# Notes on a Minibinder for a PHLOEM PROTEIN 2-LIKE A9-like Protein

The target is the PHLOEM PROTEIN 2-LIKE A9-like protein from Populus.

Target sequence: MSTSSEKSSKGAPEGSQPPPPKGAGSGSPDVRNARKEKPGEPKKDEKGSSEGTGGRRVFKPKELKICWQEENQFWSIPKEDGRPVELLEVCWLDVSGEMPVTKGKAYEVSFMLSMNTKDSFGWEVPVTVMARIGKKGKYERKEIDLSKLSEEVKEFPPDKCRIEFKSDENTKNDEETLYFGLYEVWTNKWKGGLRIHGAIVQEIPAGINDPPPN

Starting binder sequence: PPRRRRRDAERAAELIQEFMDAARQVMNAEIEGDEEGVERALERLVALGEELEELDPAYRPYSDIIESRADRFR

In silico complex, binder last:
């Protein structure tokens, strides 16, 4: 209900308010249709394939699980594969993916992001990229700063979120699932304008023991 | 009536705050590897989501947060 000249395109009551109510009405037109499409035939069943050299897996936005992606007031989801999804506004940024991984390897996770700088807001708080292997695995986390992100696509974090599937005796299975995501769920700040072009998981061969010392 | 509508709005704001606190607790417990904490926070999150939706069905989309968190522990 903002009176608009402030243009936070979401009209949020104020910056630290609760997440958006949906508005009294139903969601905007065709929200239900987006839900029926399922975000792009996620290739999760085939994620074990190595694309390109060195086990690089690129996730298009349709292959990511985006909380509230069915809600047109929160996300703009293009139909074409080559286009990013754009966050219009949320308080709960929750974008994730998964893929099978193999014991004895390490993985680096990053997201390909840009900002609609004409309509961006709320990025004064850190955003987190984090990953774990197995549903009981410990998260590896990297905070990223999106407050200076421009219209140019860049990978975040720049130094990647690295996680290793260790091959010690305590690990029973040779295969597991890597769960990864991009999150800002710790503040009640509304944020918007972010464009997500995809995510990258790069396999890195790890030594049998620990990675090289720092 | 204005008074009822005002009470529902205040109640919704309180529930949303508690819901978001519970969702945050799930995330924090996941990060800490505290499986029992996750279960307790998820139970609270589900209960608050049901109360939100009962107050006004327009809050149904908050269940997407519940689904996102619960899927990680199935």

Nothing here was measured in a lab: the structures are computed, and each effect on binding is called from a model's own judgement of the interface.

## Helix 3 at Trp68 and Arg132

The first variant makes two changes to the starting design, D64S and R72L. The sequence containing them is predicted to bind the target far more loosely, so the starting design remains the working design. The binder's Asp64 packs against target Trp68; Ser64 hardly reaches it. Arg72 hydrogen-bonds to target Tyr139 and Tyr183, and Leu72 cannot. The pose also shifts, costing Ser68 its hydrogen bond to target Asp94. The broad loss of polar contacts is a likely reason, but the two changes are not separated.

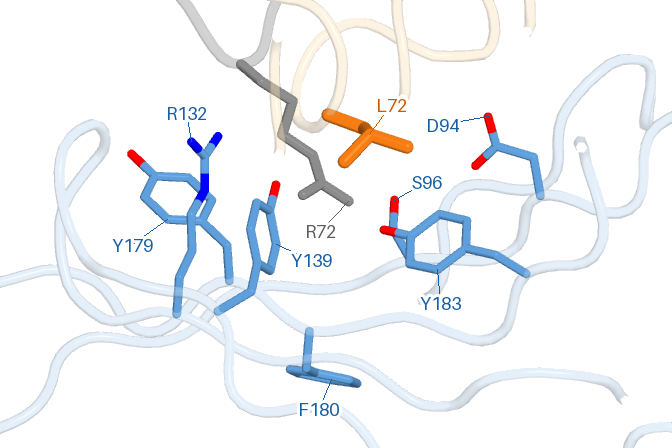
R72L near target Arg132, Tyr139 and Tyr183, with the old side chain gray, the new one orange and the target's residues blue. Only one of the repeated predictions is pictured each time, with dashes for its possible hydrogen bonds; the text counts only contacts that most of the models share.

The next variant carries D64E alone. Predicted recognition of the target is intact, and the working design stays as it was. Glu64 still packs on target Trp68 and adds side-chain hydrogen bonds to the backbone of Trp68 and Gln69, while remaining close to the like-charged Glu71. Nearby, the binder's Pro61 trades its backbone hydrogen bond to Trp68 for packing. These gains and losses may simply offset one another.

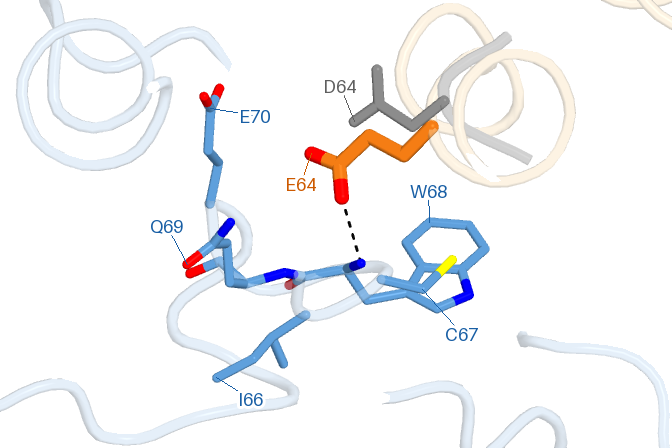
D64E beside target Trp68 and Gln69.

## Helix 1 across Trp92, Trp186 and Met130

Now four changes go in together: M20R, M27H, I31V and D64Q. Following them, the modelled complex shows severely impaired binding, and the working design is kept. In that design Met20 packs on target Trp92, Met27 on Tyr183, Val185 and Trp186, and Ile31 on Met130 and Arg141. The variant has no reliable predicted pose, so its new contacts cannot be read. Putting a charged and a polar side chain where two methionines meet mostly apolar surface is a plausible cause.

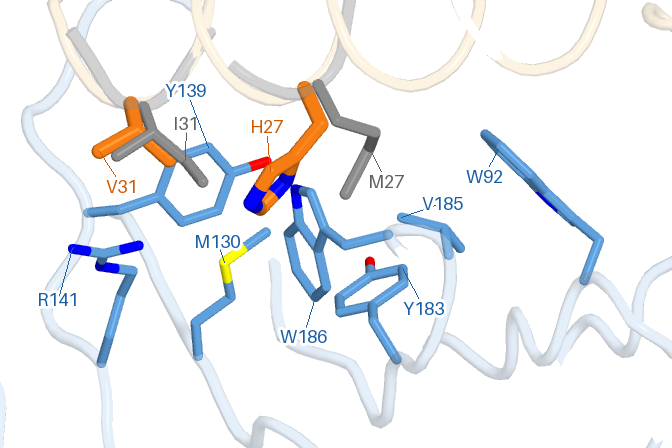
M27H and I31V laid onto the earlier design's pose, near target Met130, Tyr183 and Trp186.

Another set of four follows: R24K, I31V, R60Y and I65V. Swap them in and the design ends up, by prediction, a much weaker binder; the working design does not change. Arg24 hydrogen-bonds to the backbone of target Val185 and to Asn188, whereas Lys24 only packs on Trp186. Val31 loses Met130, and Val65 keeps Trp92 but loses Trp68. Residue 60 has no steady target contact either way. The two shorter valines probably fill less of the apolar surface, though no single change can be blamed.

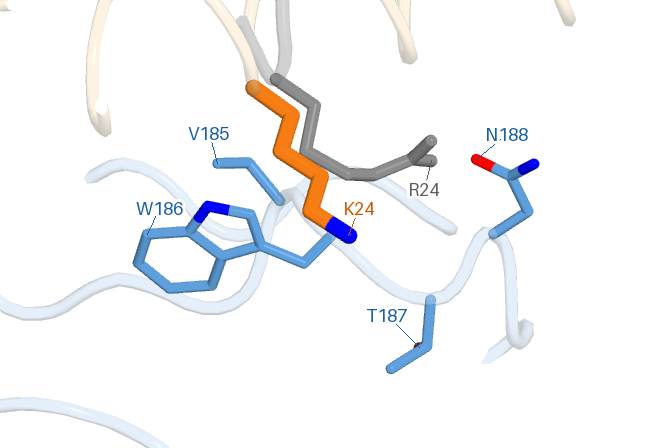
R24K near target Val185, Trp186 and Asn188.

The next variant combines I31H, E35L, A58H and R69K. The predicted change in binding is a large decrease, leaving the working design in place. Before the changes, Ile31 sits on target Met130, Glu35 forms a salt bridge with Lys136, Arg69 forms one with Asp94, and Ala58 only grazes Lys22. Afterwards the model commits to no pose. Histidine is more polar than isoleucine and may suit the spot beside Met130 less well, but the changes came as a group.

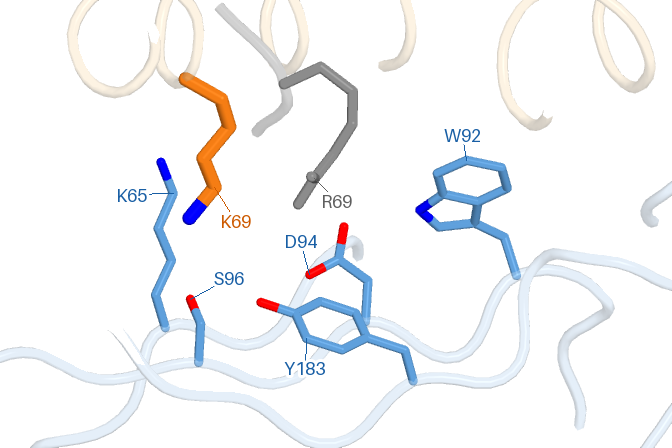
R69K laid onto the earlier design's pose, near target Asp94 and Trp92.

R24Y is tested by itself. The sequence containing it is predicted to bind the target far more loosely, and the working design holds. Tyr24 packs on target Trp92, Val185 and Trp186 and keeps the hydrogen bond to Asn188, but gives up the one to the backbone of Val185. Pro61, on helix 3, also loses its backbone hydrogen bond to Trp68. The listed contacts do not explain so large a drop.

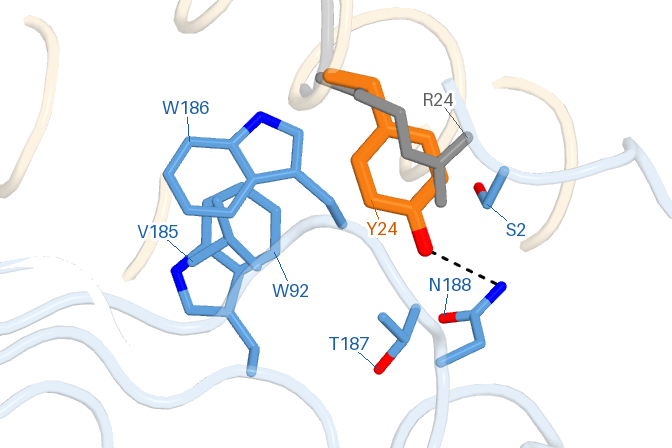
R24Y near target Trp92, Trp186 and Asn188.

The following variant has D8S, M20Q, I31L and E32R. Predicted recognition of the target is much poorer, and the working design is retained. Asp8 and Glu32 touch nothing steadily on the target beforehand; Met20 packs on Trp92 and Ile31 on Met130 and Arg141. Again no dependable pose emerges. Polar Gln20 facing an aromatic ring is one possible culprit, unproven within this group.

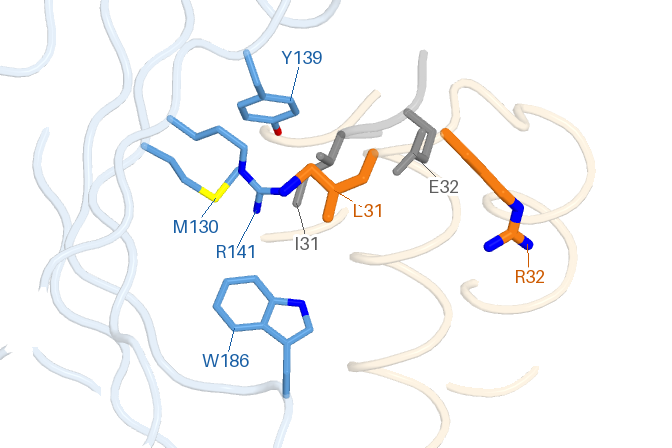
I31L and E32R near target Met130, Tyr139 and Arg141.

## Helix 3 beside Asp94 and Trp68

R69L and R72A are made together. Following them, the modelled complex shows essentially unchanged binding, so the working design stays put. Leu69 gives up the salt bridge with target Asp94 and packs on Trp92 instead. Ala72 loses the side-chain hydrogen bonds to Tyr139 and Tyr183, but its backbone still bonds to Arg132. The binder's Glu30 gains a salt bridge with Arg132. New apolar packing and that new charge pair may make up for what is lost.

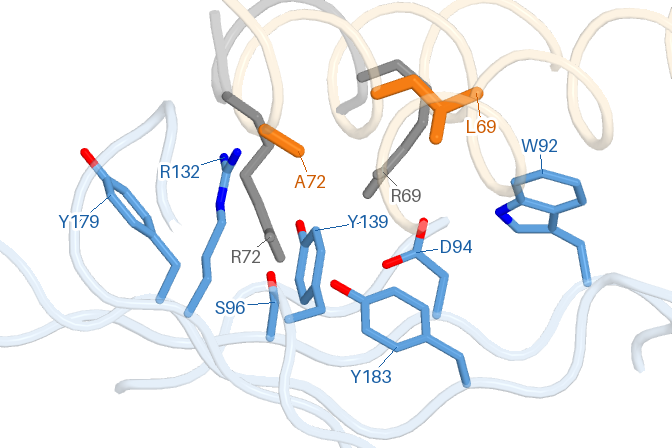
R72A and R69L near target Trp92, Asp94 and Arg132.

S63E is a single change. Swap it in and the design ends up, by prediction, a stronger binder; it becomes the working design. Neither Ser63 nor Glu63 has a steady target contact. The differences lie next door: Tyr62 now packs on target Trp68, and Asp64's side chain hydrogen-bonds to that residue's backbone. The benefit may come through these neighbors, since the contacts of residue 63 itself do not explain it.

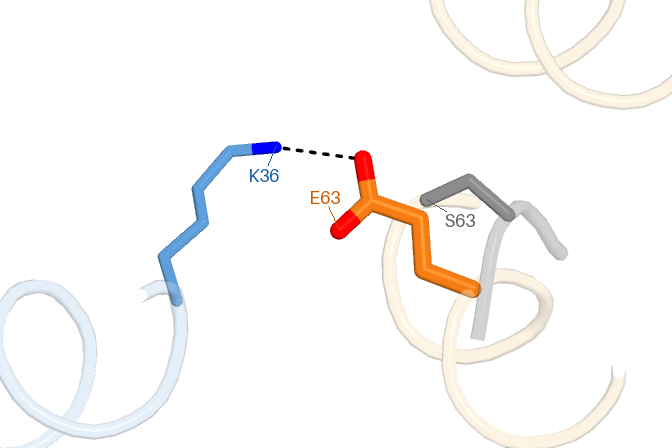
S63E with target Lys36.

## Helix 1 and the tail of helix 3

On this new background, M20Q and I31L are paired. The predicted change in binding is a large decrease, and S63E remains the working design. Gln20 leaves target Trp92 and hydrogen-bonds to Ser16, while Leu31 keeps Met130, Tyr139 and Arg141. Arg24 also loses its bond to the backbone of Val185. Since Leu31 preserves its contacts, the loss of apolar packing at Trp92 looks the likelier cause, though the pair is not split.

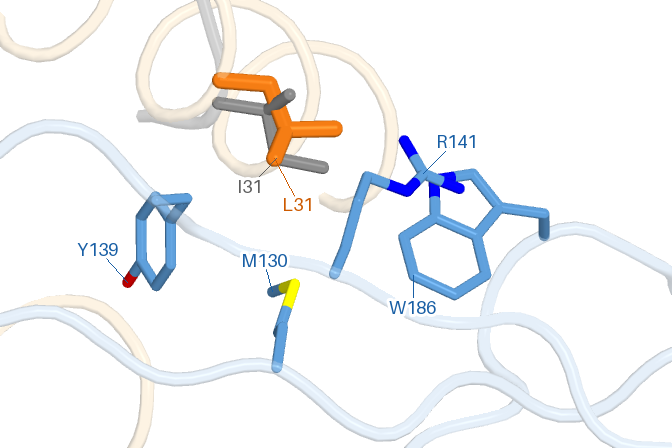
I31L near target Met130, Tyr139 and Arg141.

R24S, M27V, P61V and R72W come next. The sequence containing them is predicted to bind the target with about the same tightness, and the working design is unchanged. Ser24 keeps a hydrogen bond to the backbone of target Val185 but loses Asn188. Val27 still packs on Val185 and Trp186. Val61 swaps packing on Pro21 and Trp68 for a backbone hydrogen bond to Trp68, and Trp72 packs on Arg132 after losing the bonds to Tyr139 and Tyr183. Keeping an apolar residue at 27 may help the variant hold level.

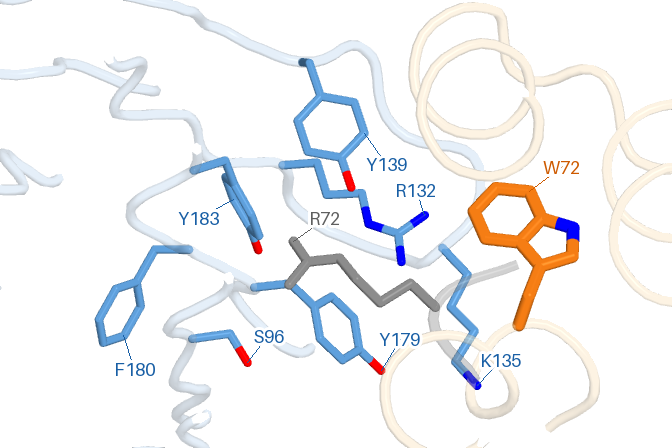
R72W near target Arg132, Tyr139 and Tyr183.

Another group is R24K, E35I, D71E and R74F. Predicted recognition of the target is intact, and the working design stands. Lys24 packs on target Trp186 and hydrogen-bonds to its backbone. Ile35 and Glu71 lose the salt bridges that Glu35 and Asp71 make with Lys136 and Lys65. Phe74 keeps the backbone hydrogen bond to Lys135, which does not depend on the side chain. Those two charge pairs may therefore matter little here, unless another change in the group compensates.

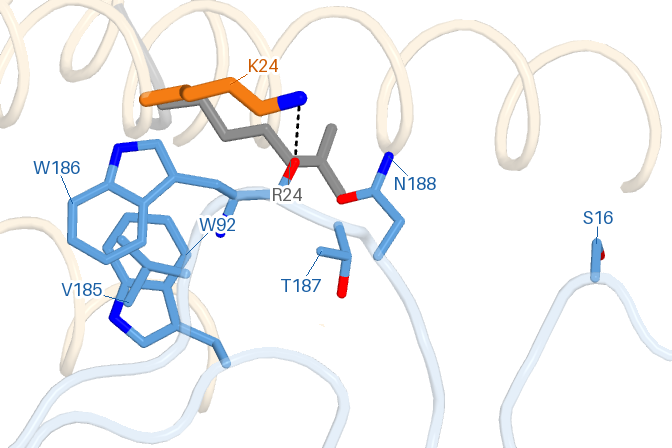
R24K near target Val185, Trp186 and Asn188.

## The loop at Lys136 and helix 3 along the strand

This variant joins V26A, G33Q, D64E and R69L. Following them, the modelled complex shows improved binding, and all four are carried forward with S63E. Gln33, in the loop, gains a side-chain hydrogen bond to the backbone of target Lys136, which glycine could not make. Glu64 packs on Cys67 and Trp68 and still bonds to the backbone of Trp68. Leu69 exchanges the Asp94 salt bridge for packing on Trp92. Residue 26 makes no steady contact before or after. The pose shifts, and Arg24 loses both its hydrogen bonds. The new contact at Gln33 may contribute, but the gain belongs to the group.

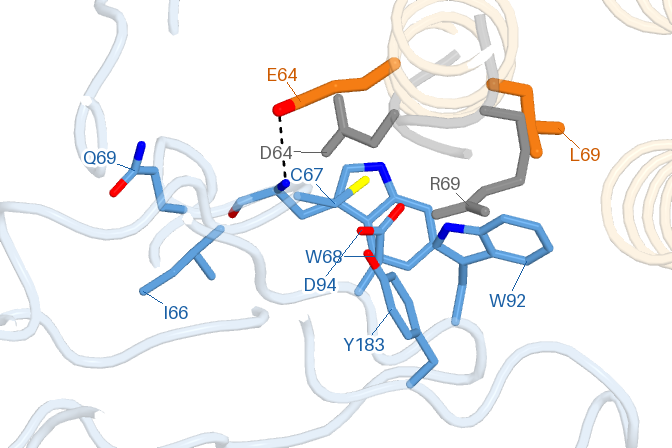
D64E and R69L near target Trp68, Trp92 and Asp94.

A23V and R60F are tried together. Swap them in and the design ends up, by prediction, a much weaker binder, so the working design is kept. Ala23 packs on target Trp92, while Arg60 has no steady partner. No trustworthy pose is predicted. The larger valine may crowd the ring of Trp92, but R60F could equally be responsible.

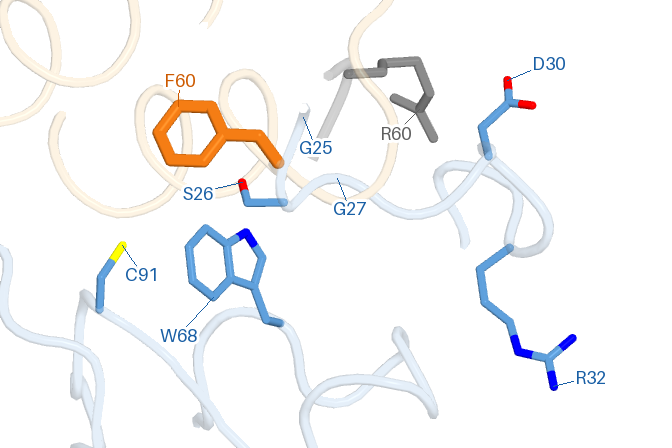
R60F laid onto the earlier design's pose, near target Arg32, Trp68 and Cys91.

E30I and S68R follow. The predicted change in binding is an increase, and the pair joins the working design. Ile30 gives up Glu30's salt bridge with target Arg132 and its hydrogen bond to Tyr139. Ser68 had one hydrogen bond to Asp94; Arg68 forms a salt bridge with Asp94, hydrogen-bonds to Ser96 and to the backbone of Lys65 and Asp94, and packs on Lys65 and Cys67. The pose shifts again, and Glu35 regains its salt bridge with Lys136. Arginine's positive charge suits Asp94, which probably outweighs the losses at 30.

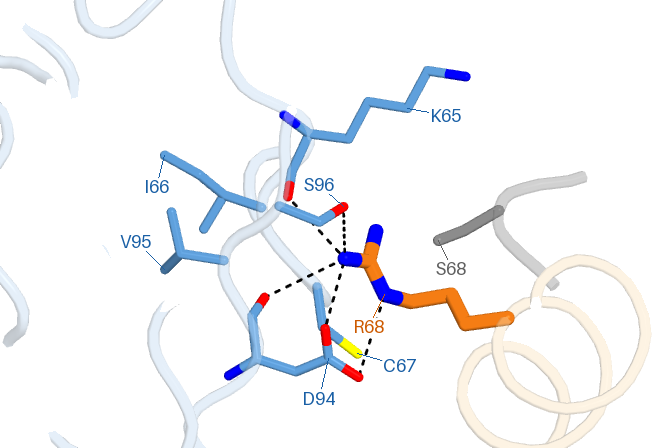
S68R near target Lys65, Asp94 and Ser96.

This last working design is the best overall, predicted to bind far better than the start. It carries V26A, E30I, G33Q, S63E, D64E, S68R and R69L.

Final binder sequence: PPRRRRRDAERAAELIQEFMDAARQAMNAIIEQDEEGVERALERLVALGEELEELDPAYRPYEEIIERLADRFR

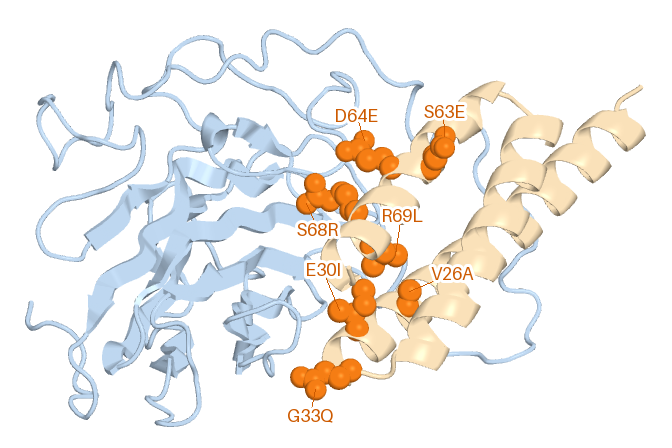
The whole final complex, with the target pale blue, the binder pale orange and the side chains that differ from the start as orange spheres.

## What this target wants from a binder

The predictions favor an apolar helix 1 face. Met20 belongs against target Trp92: glutamine and arginine there appear only in variants that fare far worse, though never alone. Position 27 should stay apolar, since valine is tolerated in a group while histidine appears in a failing one. Ile31 is best kept, as valine, leucine and histidine all occur in losing groups. Small Ala23 also looks worth keeping. At position 24, tyrosine is the one clear thing to avoid, having been tested alone; serine and lysine can be tolerated.

On helix 3, an acidic residue at 64 suits Trp68 and its backbone, while serine and glutamine appear only in losing groups. Arg68 offers the charge Asp94 calls for, and Leu69 can pack on Trp92. Position 72 holds Arg132 through its backbone, so its side chain has some freedom, although leucine appears in a losing pair. Glu63 is favored on its own evidence, for reasons the contacts leave open. In the loop, Gln33 offers a polar reach to the backbone of Lys136, with its separate contribution still untested.